# Designing a minibinder for a Treponema phagedenis helix-turn-helix protein

The target is a sigma factor-like helix-turn-helix DNA-binding protein from Treponema phagedenis.

Target sequence: MTIILKKNILEKVQIEAFRKFLQNTLKSREKDIIEERLPITDKNPKSLRSLGIKYGISAESVRQTEIRALKKLRMHEKYLKSEFFLLILFLAKLNL

Starting binder sequence: MKTAYELLYEELKKILEKAAKKLRKKNVVFESTALLRRIIRSAVLLHVYVYPGKYGSLSEEEINKLTDELVEFMKERIPVIEQ

Modelled complex:
């Protein structure tokens, strides 16, 4: 049986899968900031200043939170390097 | 000495080769090259964002070129319906 990967399914699954990874890896504020600043969506990343206004904290506090979050993500290197593509396929309910 | 471009290209080739093997085993095909490119570009951008010390020097032009080379690498290994 041939399985065809289509745009609308992958976009939905990709976002949900990555969101779960962030939720399991990062604290709530860290997750929210990463989701707003990630360059992999169709939307432009939010600035540190705009996020500082949104959360009622300084832009420097946002920057420091982002740095901590990225350090945590780098600690999950195996997941980032192999799970990005495979996670898309897994959550599209493909048998791997 | 390898450039940031060369290092990321080699790293992503390893990831894509493993993915291609699993996709072939499960008879998975991509609907279009545009979809494949979107996924590969996301992987490139994610690595640049998460590892700025390694890849932060890559320009937008280099990111696009790298993405296109990786798309061709992957197309040699998995079926894509719409070119």
């Amino acid at each position: 049986m041939t399985i065809i990967l289509k745009k609308n399914i992958l976009e939905k699954v990709q976002i949900e899968a990555f969101r779960k990874f962030l939720q399991n890896t990062l604290k709530s504020r860290e997750k929210d900031i990463i989701e707003e600043r990630l360059p992999i969506t169709d939307k432009n990343p939010k600035s540190l200043r705009s996020l500082g206004i949104k959360y009622g904290i300084s832009a420097e506090s946002v920057r420091q939170t982002e740095i901590r979050a990225l350090k945590k993500l780098r600690m999950h290197e195996k997941y980032l390097k192999s799970e990005f593509f495979l996670l898309i396929l897994f959550l599209a309910k493909l048998n791997l | 000495m390898k450039t940031a471009y060369e290092l990321l290209y080699e790293e992503l080739k390893k990831i894509l080769e493993k993915a291609a093997k699993k996709l072939r085993k499960k008879n998975v095909v991509f609907e279009s090259t545009a979809l494949l490119r979107r996924i590969i570009r996301s992987a490139v951008l994610l690595h640049v964002y998460v590892y700025p010390g390694k890849y932060g020097s890559l320009s937008e032009e280099e990111i696009n070129k790298l993405t296109d080379e990786l798309v061709e690498f992957m197309k040699e290994r998995i079926p894509v319906i719409e070119q």

All structures and outcomes here are model predictions, not experimental results.

## Helix 2 and the stretch leading into it

The first design makes the substitution Y49->M in binder helix 2. The tyrosine packs against target I34, R37, L38, P39, E66 and L70, and hydrogen bonds to E66. The variant is predicted to bind far more loosely than the running best, here the starting binder. No reliable pose emerges, perhaps because methionine supplies neither the broad ring nor the hydroxyl.

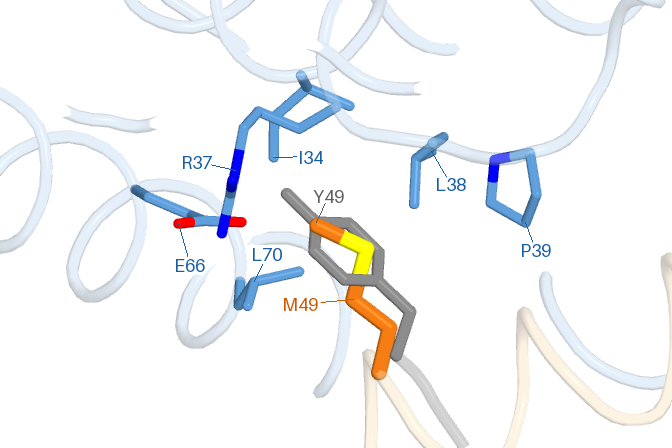
Y49->M beside target I34, R37, L38, P39, E66 and L70, with the old side chain gray, the new one orange and target residues blue. These views use one predicted model apiece and draw its polar contacts as dashes; only those that persist from model to model count as bonds in the text.

Next come N27->Q and Y49->Q. Binder N27, in a loop, touches target M1 and T2 and shares a backbone hydrogen bond with I3. With both substitutions present, predicted binding is greatly diminished. The model cannot place the binder with confidence. Losing the tyrosine could be enough, though the two effects are not separable.

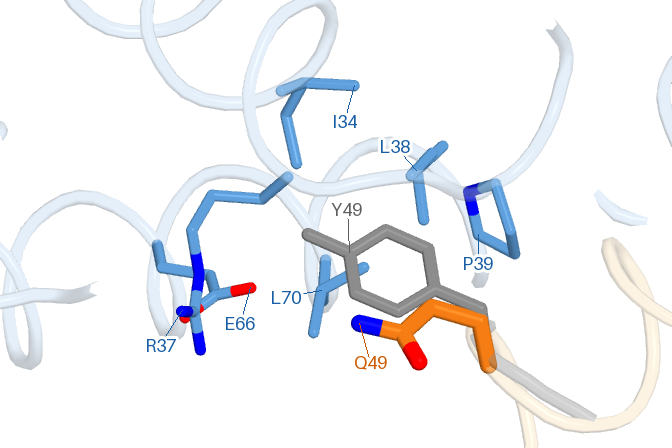
Y49->Q among target I34, R37, L38, P39, E66 and L70.

Another design pairs E31->Q with L46->Y. Binder loop residue E31 touches target K6 and bonds backbone to backbone with L5, while L46 in helix 2 only grazes target F18, L38, I40, L80 and F84. Once both are in the sequence, expected affinity is much lower. The pose is uncertain. Removing an acid near a lysine could hurt, as could pushing a hydroxyl among hydrophobic residues.

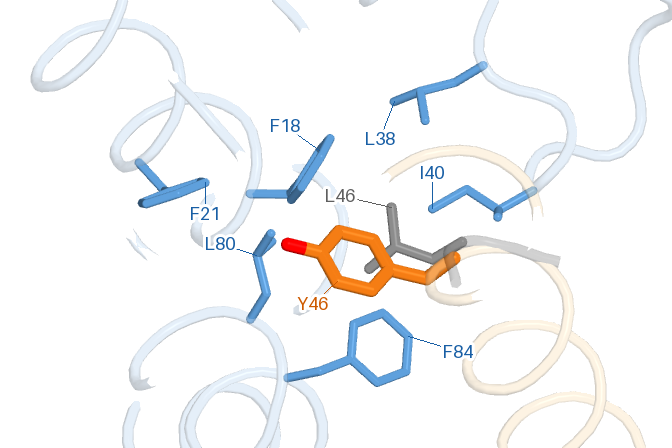
L46->Y laid onto the earlier pose, with target F18, F21, L38, I40, L80 and F84.

L46->Y now comes with E31->R, replacing the binder's acid beside target K6 with a base. This binder is predicted to underperform the running best by a wide margin. Again there is no trustworthy pose. Arginine might repel K6, but both designs with Y46 also lose E31, so the cause stays open.

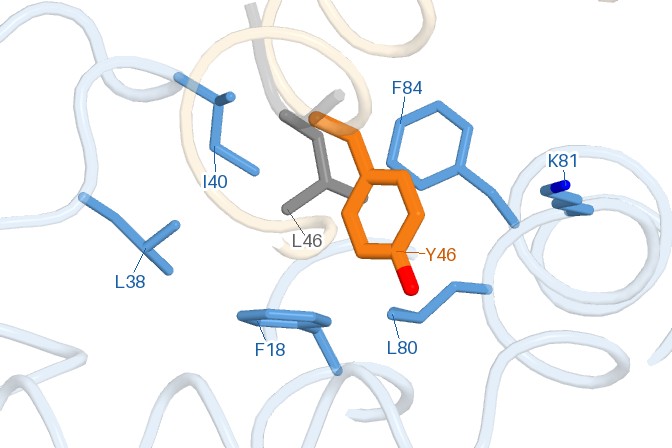
L46->Y laid onto the earlier pose, with target F18, L38, I40, L80, K81 and F84.

N27->D and L46->V alter the binder's contact with the target's N-terminus and its loosely fitting leucine. The predicted result is weaker binding than the running best. D27 keeps the old contacts and adds hydrogen bonds to target T2, while V46 packs only on I40. Valine may be too short for this hydrophobic patch, although the new charge could also contribute.

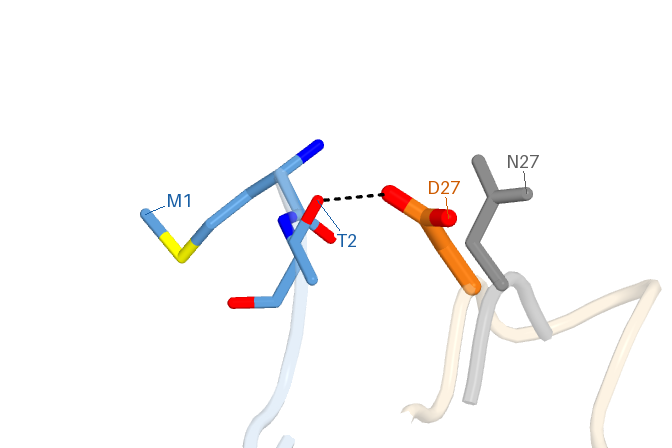
N27->D next to target M1 and T2.

The next pair is K26->E and Y49->V. Binder K26, at the end of helix 1, rests on target L96, and Y49 holds the site around target E66. In their presence, modelled binding drops sharply. No dependable pose is found. Valine probably leaves much of the tyrosine's space empty, and the effect of the charge reversal is unknown.

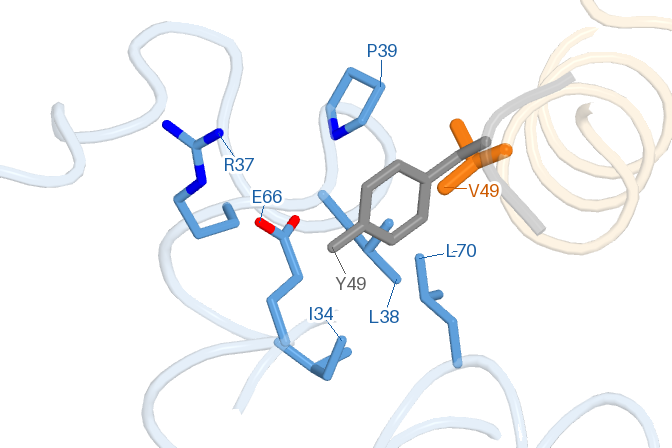
Y49->V among target I34, R37, L38, P39, E66 and L70.

S42->N and L46->M both sit in binder helix 2, where the serine touches target I40 and F84 beside the leucine's patch. With these in place, predicted affinity is about unchanged, and neither is kept. N42 hydrogen bonds to target Q14 and retains I40 but not F84, and M46 packs on F18, L38 and I40. Gains and losses may simply cancel.

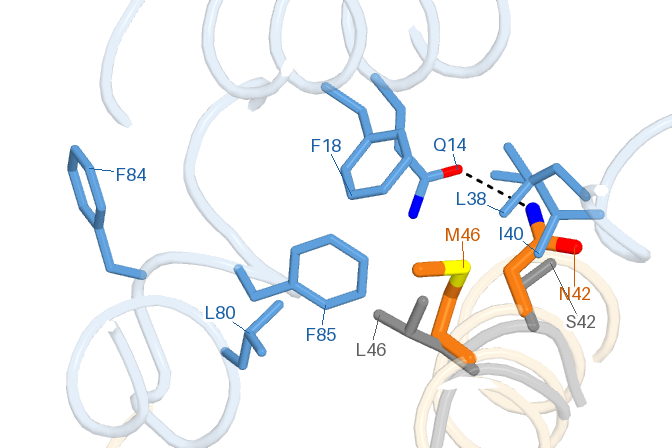
S42->N and L46->M with target Q14, F18, L38, I40, L80, F84 and F85.

L46->F, on its own, replaces the leucine that brushes the target's hydrophobic patch. This binder is predicted to outperform the running best and takes its place. F46 packs on target L38, L80, F85 and L89. Binder I15 also reaches target L86, and binder K18 and K22 reach E83, while the salt bridge from binder E11 to target K81 disappears. A large nonpolar ring seems to fill the patch better. Bulk alone is therefore unlikely to explain the Y46 designs, leaving the hydroxyl or the loss of E31 as suspects.

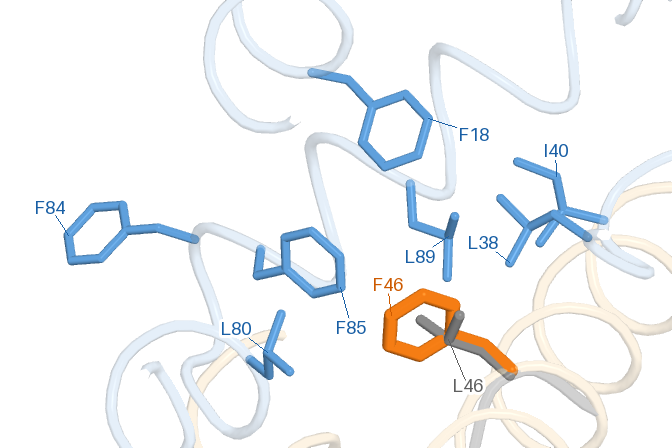
L46->F with target F18, L38, I40, L80, F84, F85 and L89.

## Helix 1 and the loops

With F46 carried forward, the next design makes I15->V and V29->S. Binder I15 in helix 1 touches target K81 and L86. Loop residue V29 packs on target T2 and I4 and makes backbone hydrogen bonds with I3 and L5. Computed binding is looser than for the running best. V15 hardly reaches K81, S29 keeps only the backbone bonds, and helix 1 loses its contacts with target E83 and L87. Both substitutions remove nonpolar surface, so either could be responsible.

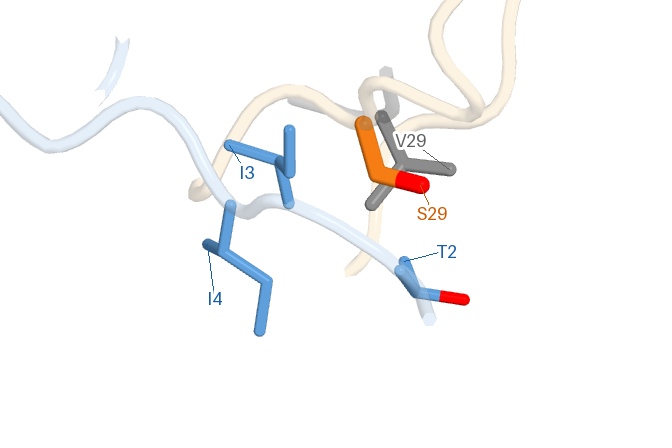
V29->S beside target T2, I3 and I4.

K18->H changes the helix 1 lysine that lies against target E83. With histidine there, binding appears diminished in the model. H18 finds no lasting contact and binder L23 leaves target L87, although the E11 salt bridge to target K81 returns. A shorter, mostly neutral side chain is probably a poorer partner for the glutamate.

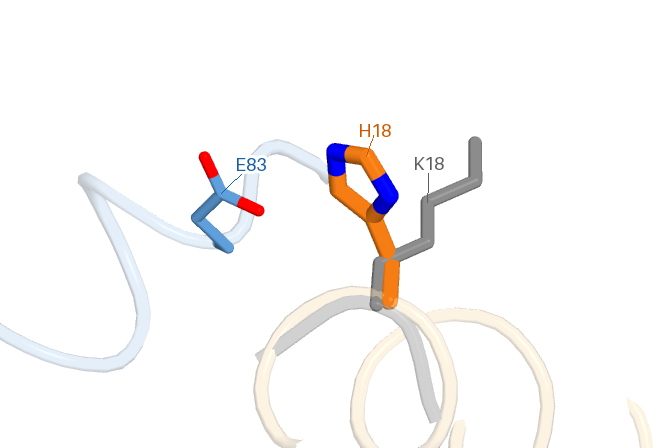
K18->H near target E83.

P52->V lies in the binder loop after helix 2, where the proline only skims target R74. Once valine is in, predicted affinity is far lower. V52 makes no stable contact, and the E11 salt bridge to target K81 reappears. The contacts do not explain so large a drop. Proline may be holding the loop in shape.

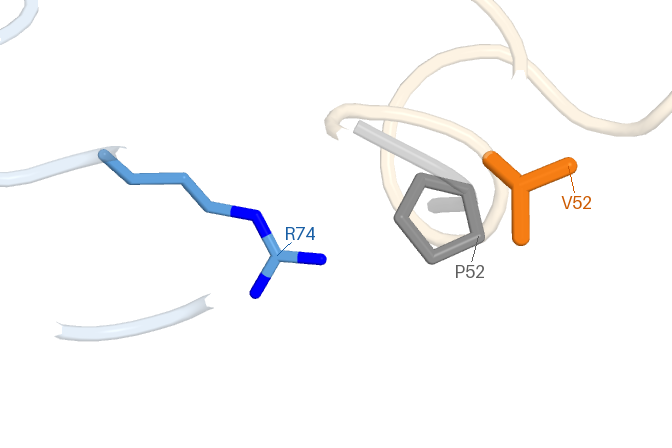
P52->V near target R74.

Y49->H and P52->L together replace the binder's ring at target E66 and its proline near R74. The binder carrying them is expected to fall far short of the running best. Its pose is unresolved. Histidine may be too small to stand in for tyrosine, but the missing proline alone could account for this.

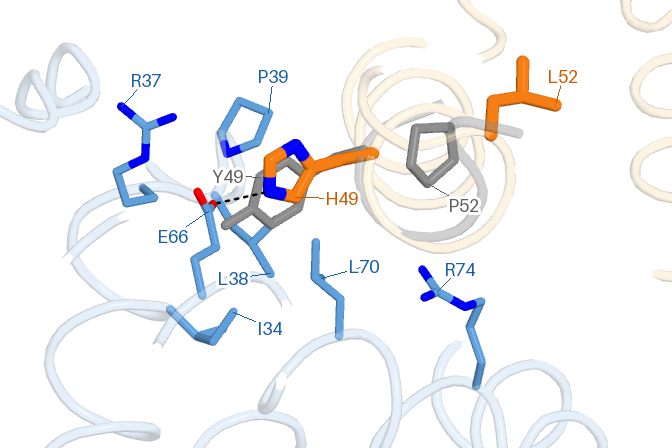
Y49->H and P52->L with target I34, R37, L38, P39, E66, L70 and R74.

Y51->F and I78->V follow. Binder Y51, in the same loop, packs on target R74, while I78 has no persistent target contact. This design is predicted to bind more tightly and becomes the running best, carrying both forward. F51 touches target E77 and K81 as well as R74, and V78 stays off the interface. Without its hydroxyl, the ring may settle better along the nonpolar stems of these charged residues, though an indirect contribution from V78 is possible.

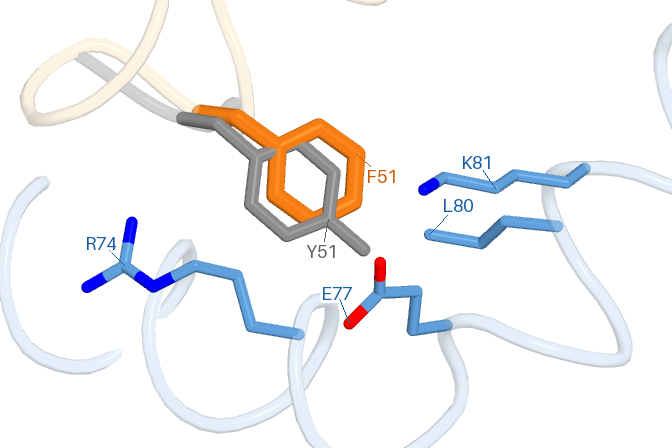
Y51->F with target R74, E77, L80 and K81.

L12->I changes a binder helix 1 residue that has no steady hold on the target. In its presence, predicted binding is much weaker. I12 makes no regular contact either, and binder H47 loses its packing on target K81. That says little about the size of the loss. A beta-branched side chain may disturb the helix or the binder's core.

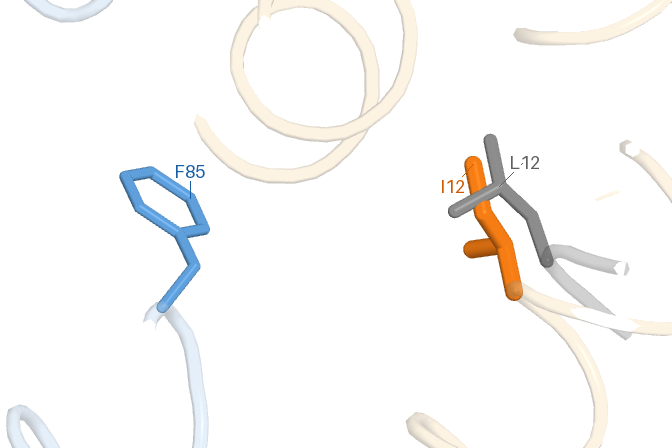
L12->I with target F85.

## The target-facing sides of both helices

A43->R and I81->V come next. In the running best, binder A43 in helix 2 makes no consistent target contact, and loop residue I81 touches target I4. With both substitutions, expected affinity is lower. R43 reaches target L86, and V81 still touches I4. A charged group may suit these hydrophobic surroundings poorly, but neither substitution is tested alone.

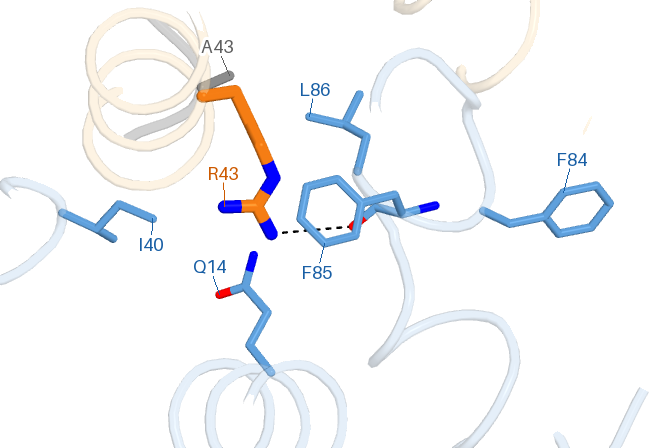
A43->R with target Q14, I40, F84, F85 and L86.

I15->M and L45->A change one residue in each helix. Binder I15 packs on target K81, and L45 on target P39. This binder is predicted to outperform the running best by a wide margin, and both are kept. The pose shifts: M15 touches target K81 and F84, and A45 still touches P39. Binder L12 and L16 gain target F84 and A19 gains F85, while binder V29, L35 and H47 lose their packing on target I4, K6 and K81, respectively. Flexible methionine and a smaller residue at 45 may let helix 1 settle onto the phenylalanines, but the credit cannot be divided.

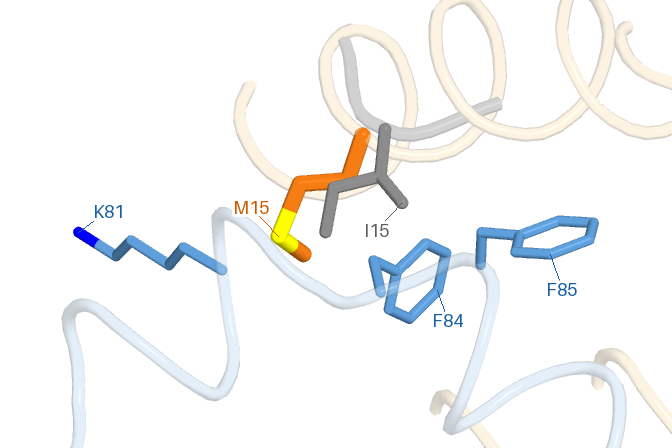
I15->M with target K81, F84 and F85.

## What this target wants from a binder

The best design overall carries I15->M, L45->A, L46->F, Y51->F and I78->V. It is predicted to bind far better than the starting binder, with a confidently modelled interface.

Final binder sequence: MKTAYELLYEELKKMLEKAAKKLRKKNVVFESTALLRRIIRSAVAFHVYVFPGKYGSLSEEEINKLTDELVEFMKERVPVIEQ

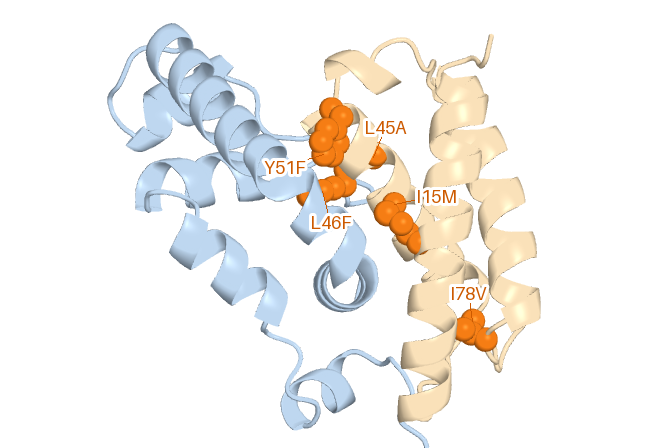
The final complex, with the target pale blue, the binder pale orange and side chains that differ from the start as orange spheres.

The predictions favor two aromatic anchors on binder helix 2. Y49 fills the site around target L38, P39 and L70 and hydrogen bonds to E66, and every design replacing it loses a reliable pose. F46, the only gain traced to a single substitution, ends up against target F18, L38, L80 and L87.

Around these, they favor nonpolar binder residues L12, M15, L16, A19 and L23 over target F84 and F85, and F51 along target R74, E77 and L80. Alanine suffices at binder position 45. Binder N27 and V29 pair through their backbones with the target's N-terminal stretch, and binder E11 and K54 form salt bridges with target K81 and E77.

The predictions argue against replacing Y49 or P52, and against L12->I and K18->H. Replacing E31, shrinking positions 15, 29 or 46, and introducing Y46 or R43 also look unfavorable, though that evidence comes only from paired substitutions.